Binder mutations against an ecdysozoan GOLD domain

The target is a GOLD domain-containing protein from Ecdysozoa, possibly a single domain of it, and the binder is a 63-residue minibinder.

Target sequence: MIYAFIANPEIAPASLWNRKDIVEFKNTIKKEGSEGIIKVGHGETVTVRVPTHEEGTCLFWEFATDYYDIGFGVYFEWTIADSNQVSIHVSESDDEDEYDETNGEGIEGGAPAVPGNPAVGDVESGGPQRRIRDPNKPRQDEIIPVYRRDCHEEVYAGSHSYPGRGVYLLKFDNSYSLWRSKTLYYRVYYSK

Starting binder: MKKKKTKKKPLSILQSPSGHALSIPEDEGLSEEEKIEKFRKLYPEDRGKKILIFPAYEVEHER

Co-folded model of the target and the binder:
């Protein structure tokens, strides 16, 4: 079996836009309680994991920071979560790069013509990896690449239509910051 | 089987073709006309555009 091509070509593009009412937004989040306020330490990435809701069809998010920008991107992990609840994970950013190596698990590149014998010592180039990857490992698709956002100046908001059942990974990346912790204000919600 | 209580905080989302959007909690008690006016004050560049309104729900956080 050398084909493991599993991409989901029907993933819609996401939308990302801005709101100018950043002070009102932060005040609203403060009134709702501390669940939507996270301090992202210097050198850290916070991943907000949002499972697809069984009654939902579209994810929405809103976020802002105090004083300083932060990196933001969105990934979709094809795994069935144990609950519909949001969970918060903190990591160093280099761990995330390795996980994205799933490479569409499927393979790209067209496995076939690679004379699949990866006897070469550096079988590490793309072809052999595709064929020996664990096909049960959950794959991730990139929805919005991580870029620094001026979300200290305006609220950033966005949406994405569910490509299926799985878990959205909202990445708040402060890994580039040597000394600045960031106060993040955010909300996530879904529509039917 | 995990018992999961879905806590729904109903919202309205207003969105213009420009991509601008605004979420408004339903417990504020605003009429559709009031929601649209709030949107247009925030995004005056969207005056004259069709504003879509649809329901949404806030997702509960893990404790």
């Amino acid at each position: 079996m050398i084909y493991a091509f599993i991409a989901n070509p029907e993933i819609a593009p996401a939308s990302l836009w801005n709101r100018k009412d950043i002070v009102e937004f932060k005040n609203t989040i403060k009134k709702e309680g501390s669940e939507g306020i996270i301090k992202v330490g210097h050198g850290e990435t916070v991943t907000v994991r949002v499972p697809t809701h069984e009654e939902g069809t579209c994810l929405f998010w809103e976020f802002a920071t105090d004083y300083y920008d932060i990196g933001f991107g969105v990934y979709f992990e094809w795994t069935i979560a144990d609950s519909n609840q949001v969970s918060i994970h903190v990591s160093e950013s280099d761990d995330e790069d390795e996980y994205d190596e799933t490479n569409g698990e499927g393979i790209e590149g067209g496995a076939p013509a690679v004379p699949g014998n990866p006897a070469v010592g550096d079988v590490e180039s793309g072809g052999p990896q595709r064929r020996i990857r664990d096909p049960n490992k959950p794959r991730q698709d990139e929805i919005i690449p991580v870029y620094r956002r001026d979300c200290h100046e305006e609220v950033y908001a966005g949406s994405h239509s569910y490509p299926g059942r799985g878990v959205y990974l909202l990445k708040f990346d402060n890994s580039y910051s040597l000394w600045r912790s960031k106060t993040l204000y955010y909300r996530v919600y879904y529509s039917k | 089987m995990k018992k999961k209580k879905t806590k729904k905080k109903p919202l309205s989302i207003l969105q213009s073709p420009s991509g601008h959007a605004l979420s408004i909690p339903e417990d504020e008690g605003l009429s559709e006309e009031e929601k649209i006016e709030k949107f247009r004050k925030l995004y005056p560049e969207d005056r004259g555009k069709k504003i879509l309104i649809f329901p949404a729900y806030e997702v509960e956080h893990e404790r």

The site is built largely from target strands, including residues 16 to 18, 59 to 62, 86 to 88 and 186 to 191, with neighboring loops. All structures and binding effects here are computed estimates that await experimental testing. Each step is compared with the incumbent, the best design up to that point.

Step 1 changes binder L to A at position 22 and H to D at position 61. L22 grazes target R19 and D21, while H61 packs against target E35, V86 and Y186 and hydrogen bonds to Y186. The pair is predicted to impair binding and is dropped. Both new residues make only glancing contact. Losing the histidine ring and placing an acid near target E35 may be costly, though neither mutation is tested alone.

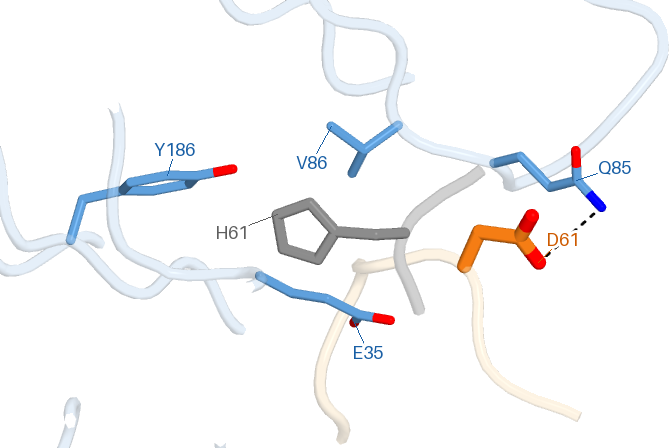
H to D at position 61 beside target E35, V86 and Y186, with the old side chain gray, the new one orange and target residues blue. In every panel, a dashed line is a polar contact in that particular model; the text follows the consensus of the predictions, so the two can differ.

Step 2 changes E to Q at position 58, in the binder's third strand, where the glutamate sits close to the like charge of target E32. This is computed to be favorable, giving a new incumbent. Q58 hydrogen bonds to target E32 and packs against R187. The neutral amide probably relieves repulsion while keeping the side chain's reach.

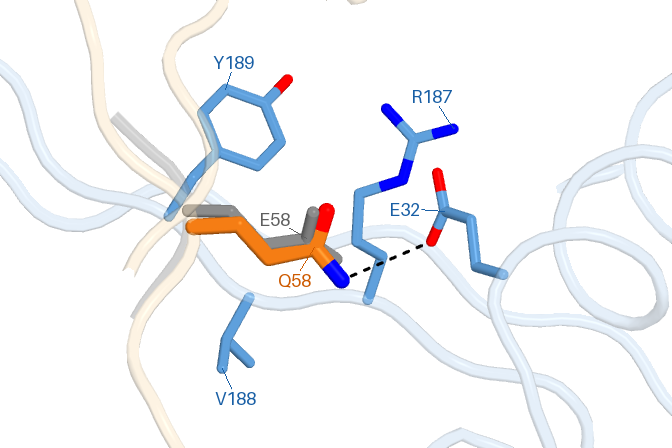
E to Q at position 58, with target E32, R187, V188 and Y189.

Step 3 changes A to F at position 56, a third-strand residue resting against target S191. The mutation is predicted to impair binding severely and is rejected. No reliable bound arrangement emerges, perhaps because a ring cannot fit where the methyl group sits.

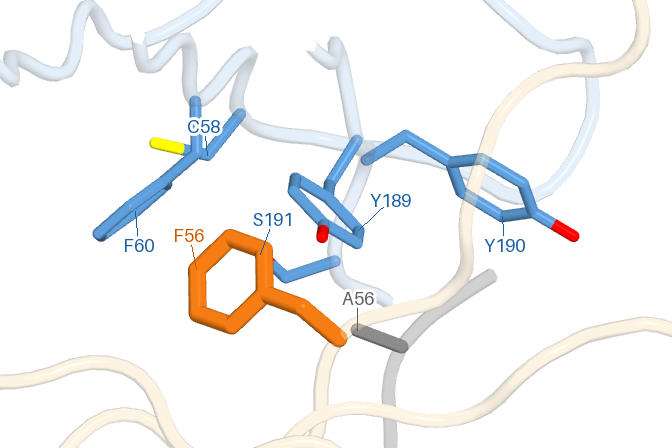
A to F at position 56, with target F60, Y189, Y190 and S191.

Step 4 changes K to E at position 9, where the binder's loop lysine forms a salt bridge with target E32. The effect is computed to be roughly neutral, so the incumbent stays. E9 makes no lasting contact, suggesting that this bridge contributes little.

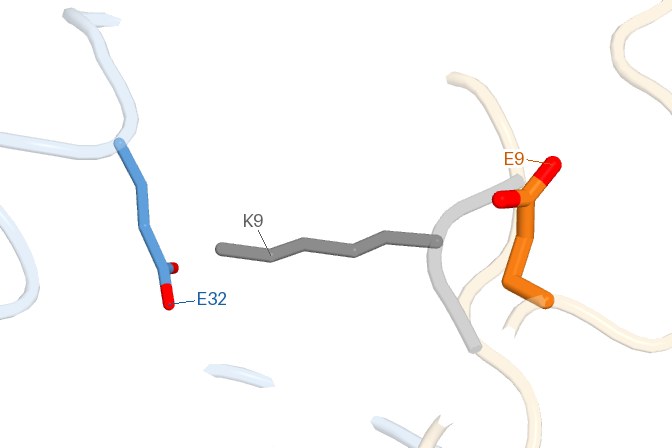
K to E at position 9, with target E32.

Step 5 changes L to E at position 22 and V to Y at position 59. L22 brushes target R19 and Y189, and V59, in the loop after the third strand, packs against target V86 and Y190. Together they are computed to be unfavorable and are set aside. E22 bridges to target R19 but lies near the acidic D21. Y59 reaches target V50, P51 and H53, hydrogen bonding to the P51 backbone and Y162, while binder H61 stops packing on target Y186. Repulsion or lost packing might outweigh the gains, but the contacts do not settle it.

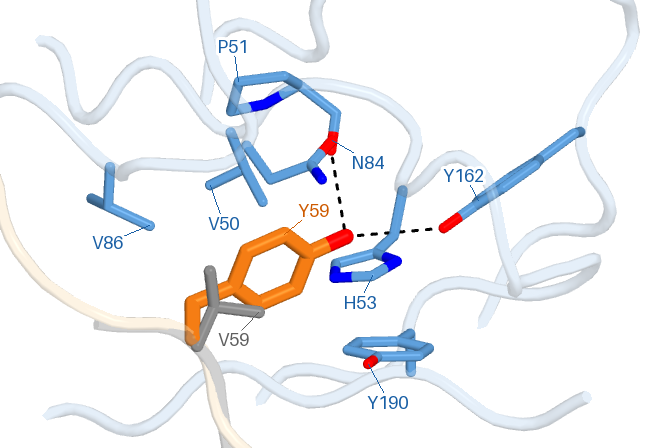
V to Y at position 59, with target V50, P51, H53, V86 and Y162.

Step 6 changes A to E at position 56, the alanine against target S191. This is computed to be strongly unfavorable and is discarded. The binder's placement becomes uncertain. Since glutamate and phenylalanine differ so much in chemistry, limited room is the simplest explanation for both results.

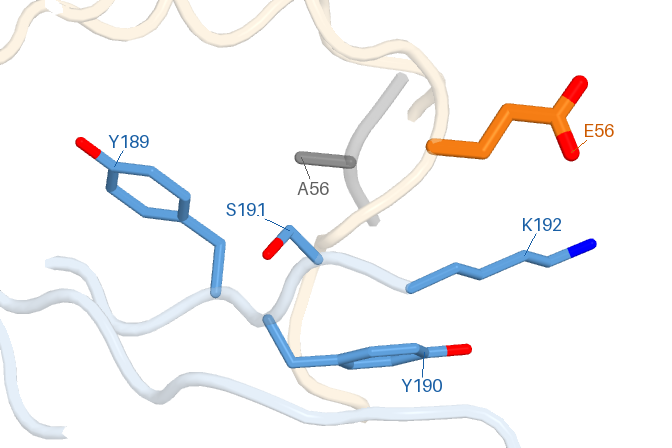
A to E at position 56, laid onto the earlier design's pose, with target Y189, Y190, S191 and K192.

Step 7 changes K to F at position 8, I to F at position 13, L to Q at position 42 and Q to E at position 58. In the incumbent, K8 hydrogen bonds to target Y190, I13 packs on target F60 and Y189, L42 touches target D21, and Q58 meets target E32 and R187. The set is predicted to impair binding greatly and is rejected. No dependable complex is modelled. Reversing step 2 probably hurts, but the other mutations may matter as much.

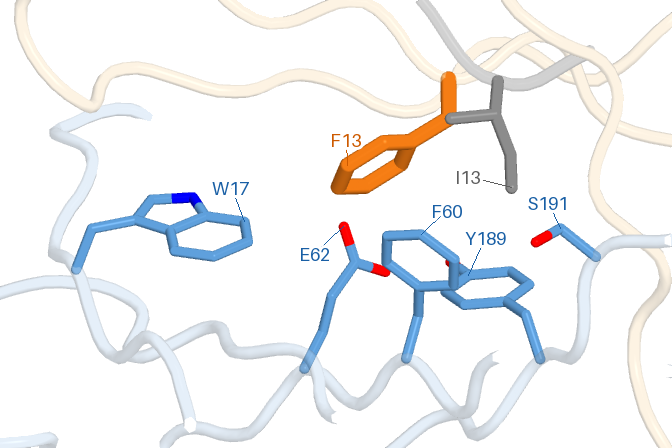
I to F at position 13, with target W17, F60 and Y189.

Step 8 changes E to L at position 60, a binder loop residue whose backbone hydrogen bonds to that of target V86. Leucine is predicted to impair binding, and the incumbent stands. L60 only skims target Q85 and V86, without the backbone bond. The substitution may shift the loop while offering little packing in return.

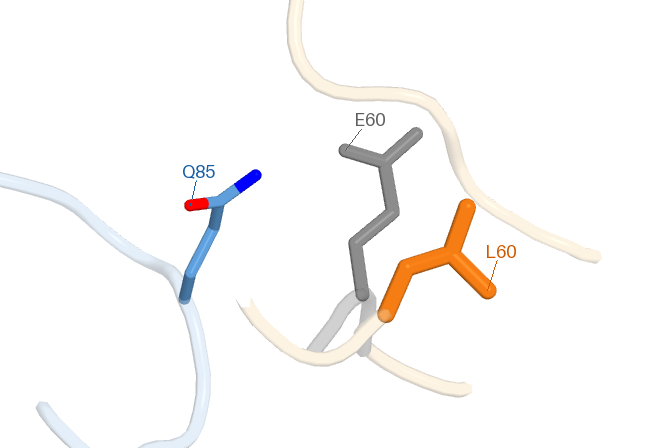
E to L at position 60, with target Q85.

Step 9 changes A to I at position 21 and V to Y at position 59. A21, in the binder's second strand, packs on target W17 and F60, and V59 on target V86 and Y190. The combination is predicted to improve binding and becomes the incumbent. I21 packs on target F60, and its backbone hydrogen bonds to R19. Y59 lies against target V50, V86 and V188 to Y190, again bonding to the P51 backbone and Y162. Fuller packing probably helps, although step 5 shows that the tyrosine does not guarantee a gain. Binder H61 loses its packing on target Y186 here too, so that loss alone is unlikely to explain step 5.

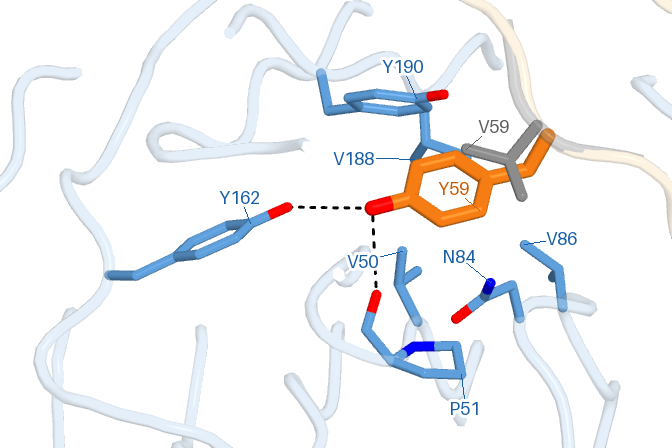
V to Y at position 59, with target V50, P51, V86, Y162, V188 and Y190.

Step 10 changes L to E at position 22, S to F at position 23, R to Y at position 40 and L to F at position 52. L22 packs on target R19, S23 hydrogen bonds to target E62, R187 and Y189, and R40 and L52 have no regular contact. The set is computed to be favorable and is carried forward. E22 forms a salt bridge with target R19, F23 packs on target F60, E62 and Y189, and Y40 and F52 stay out of contact. Binder G19 and I21 gain backbone bonds to target N18, and binder Q15 meets target W17. Aromatic packing and closer strand pairing plausibly repay the lost serine bonds, though no mutation is isolated.

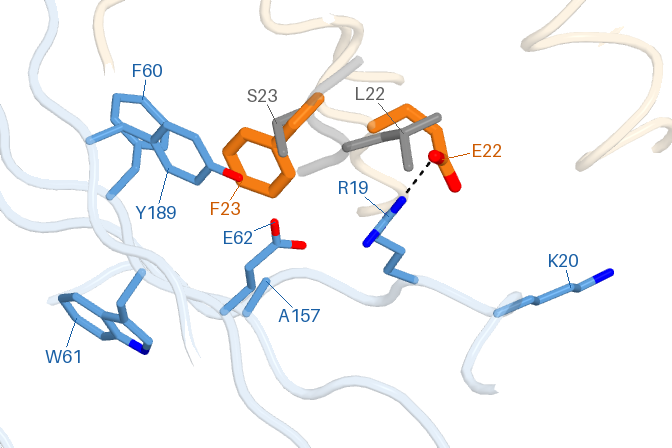
S to F at position 23 and L to E at position 22, with target R19, F60, E62 and Y189.

Step 11 changes K to I at position 8, where the loop lysine makes a salt bridge with target E55. Binding is predicted to be heavily impaired, so the lysine stays. I8 finds no stable partner, and the contacts gained with target W17 and N18 in step 10 disappear. The lysine may help hold the whole binder in position.

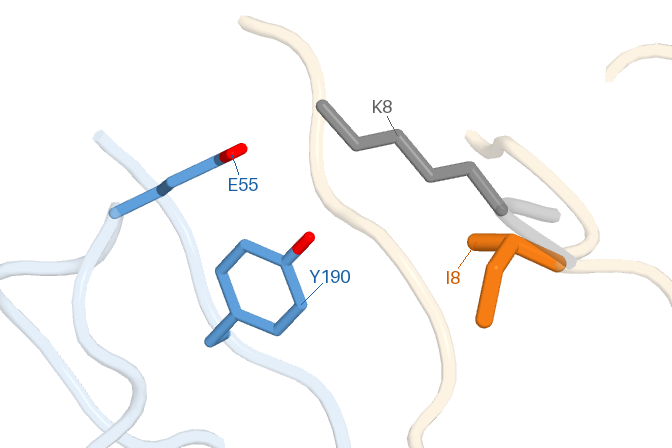
K to I at position 8, with target E55 and Y190.

Step 12 changes I to F at position 21, Y to F at position 57, E to R at position 60 and E to L at position 62. I21 contacts target W17, N18 and F60, and Y57 contacts target Y190 and K192. Binder E60 and E62 pair with the target V86 backbone, E62 also touching S87. The result is computed to be highly unfavorable and is not kept. The backbone bonds to target Y190 and V86 survive, but those to N18 vanish, as does packing on K192. The ring at 21 may displace the second strand, though the cause is not isolated.

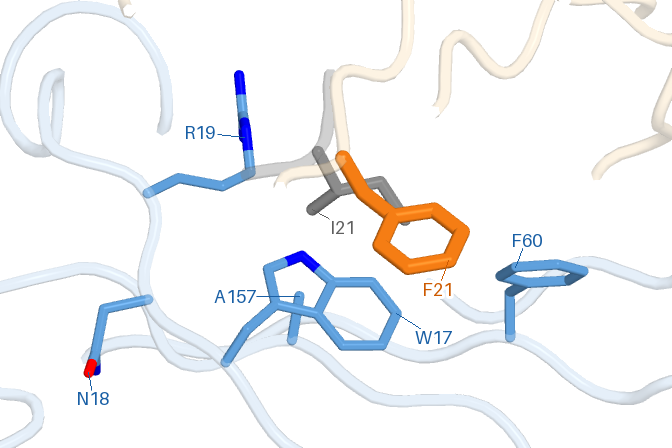
I to F at position 21, with target W17, N18, R19 and F60.

Step 13 changes S to N at position 18, a binder loop residue with no persistent target contact. This is computed to be unfavorable, and the serine is retained. The asparagine makes no steady contact either, so the interface offers no explanation.

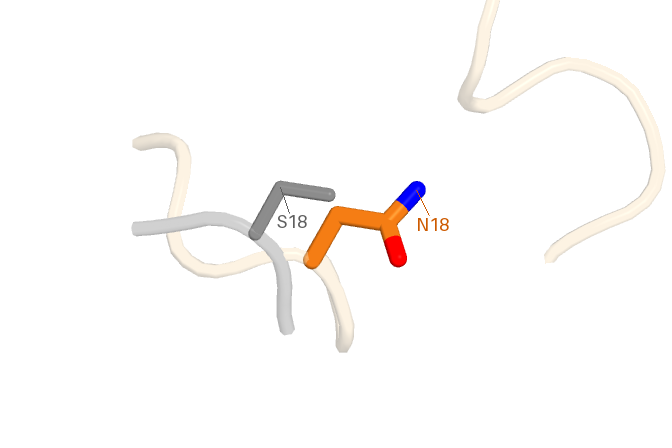
S to N at position 18, with no target residue near enough to draw.

Step 14 changes I to F at position 13, G to D at position 19, E to V at position 22 and E to D at position 62. I13 packs on target F60, G19 pairs with the target N18 backbone, E22 bridges to target R19, and binder E62 contacts target V86 and S87. These mutations are predicted to impair binding sharply and are dropped. The model cannot place the binder with confidence. Phenylalanine at 13 also appears in step 7, making crowding there a suspect, but an unproven one.

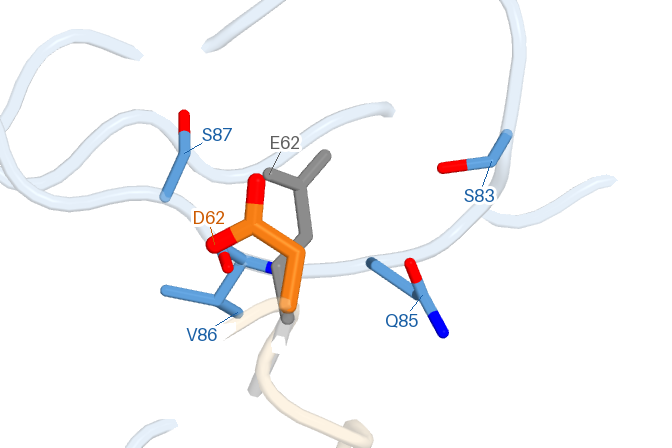
E to D at position 62, with target Q85, V86 and S87.

Step 15 changes E to D at position 22, A to Y at position 56, H to F at position 61 and E to A at position 62. The old residues respectively contact target R19; S191; E35, V86 and Y186; and V86 and S87. The set is computed to be very unfavorable, leaving the incumbent in place. No trustworthy pose results. Given steps 3 and 6, the bulk at 56 could be enough, so little can be concluded about the rest.

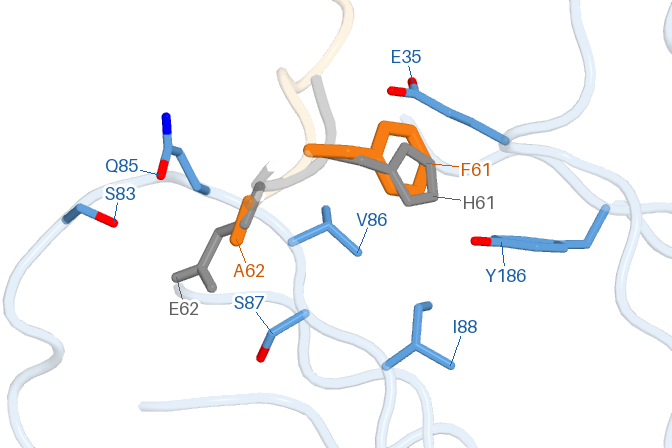
H to F at position 61 and E to A at position 62, with target E35, V86, S87 and Y186.

Step 16 changes Y to H at position 57 and Y to E at position 59. Y57 packs on target Y190 and K192, while Y59 packs broadly and hydrogen bonds to target Y162 and the P51 and H53 backbones. The pair is predicted to impair binding substantially and is rejected. Both positions keep their backbone pairing, but H57 loses target K192, E59 loses the tyrosine's other hydrogen bonds, and the pairing with target N18 goes. A charge beside target V50, V86 and V188 is probably costly, though the histidine may share the blame.

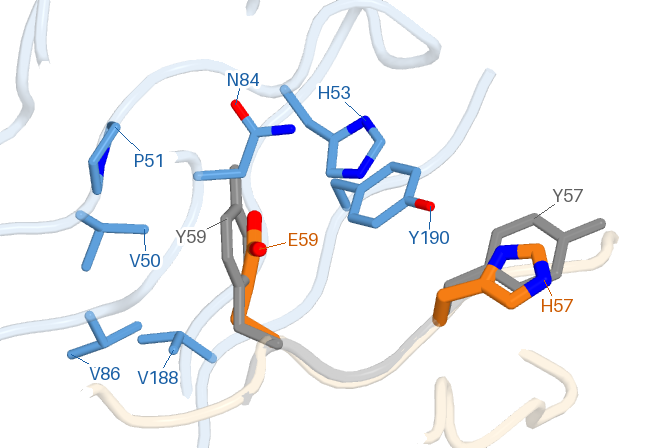
Y to E at position 59 and Y to H at position 57, with target V50, P51, H53, V86 and Y190.

Step 17 changes K to R at position 8, E to D at position 22, F to V at position 23 and E to A at position 60. K8 and E22 bridge to target E55 and R19, F23 packs on target F60, E62 and Y189, and E60 pairs with target V86. The set is computed to be deeply unfavorable and is discarded. A60 keeps its backbone bond, but R8 and D22 lose their partners, V23 retains only target Y189, and the pairing with target N18 is lost. Preserving charge appears insufficient when side-chain shape and reach change.

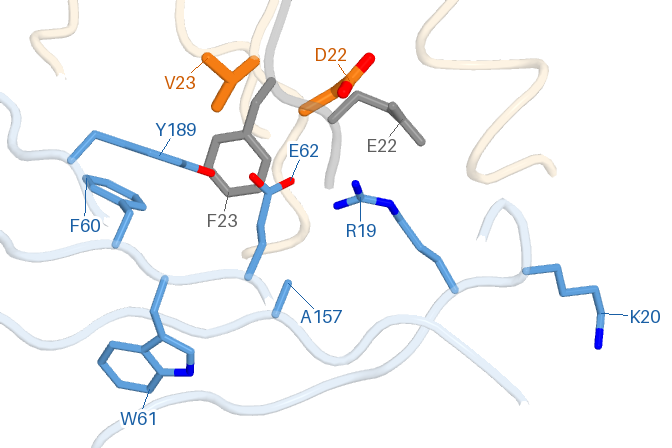
F to V at position 23 and E to D at position 22, with target R19, F60, E62 and Y189.

Step 18 changes Y to W at position 43, in the loop after the binder's helix, where the tyrosine packs on target K20 and hydrogen bonds to its backbone. Tryptophan is predicted to improve binding and is adopted. W43 spreads across target N18, R19 and K20, and binder E22 takes up a bond to the K20 backbone. The broader ring probably covers this stretch more fully.

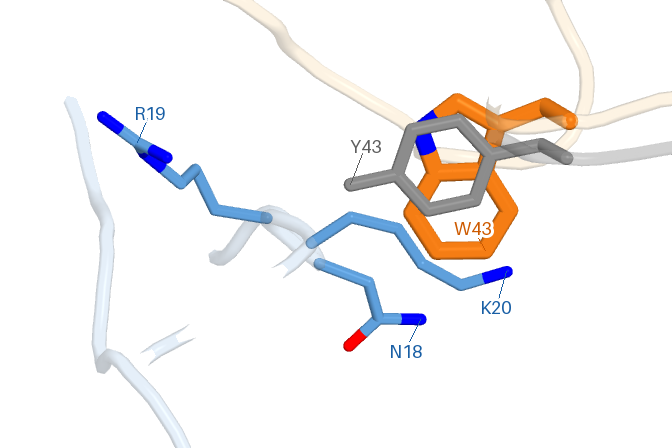
Y to W at position 43, with target N18, R19 and K20.

The resulting design is the best overall, combining steps 2, 9, 10 and 18. It is predicted to bind far better than the start, with a confidently modelled interface.

Final binder: MKKKKTKKKPLSILQSPSGHIEFIPEDEGLSEEEKIEKFYKLWPEDRGKKIFIFPAYQYEHER

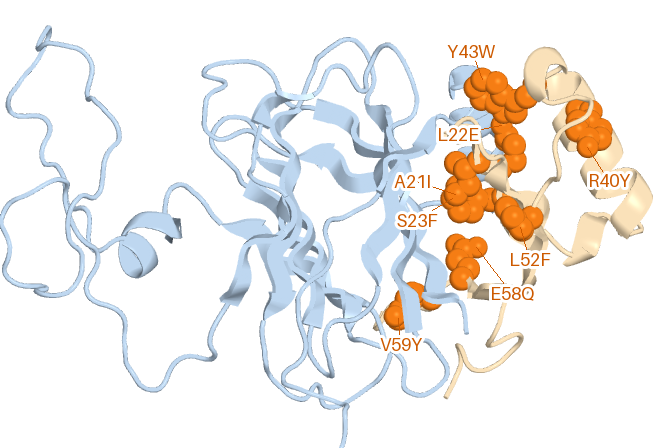
The whole final complex, with the target pale blue, the binder pale orange and side chains that differ from the start as orange spheres.

The predictions favor a binder that pairs its backbone with target N18 through positions 19 and 21, and with target Y190, V188 and V86 through positions 57, 59, 60 and 62. Single mutations support a small residue at binder position 56, neutral glutamine at 58, lysine at 8 near target E55 and tryptophan at 43, along with keeping binder S18 and E60. Support is less direct for binder I21 and F23 against target F60, E22 near target R19 and K20, Y59 reaching target P51 and Y162, and H61 beside target E35 and Y186, since these are tested only in combinations. The predictions argue against larger side chains at 56, an acid at 58 and aliphatic replacements at 8 or 60, and more tentatively against phenylalanine at 13 or 21 and an acid at 59.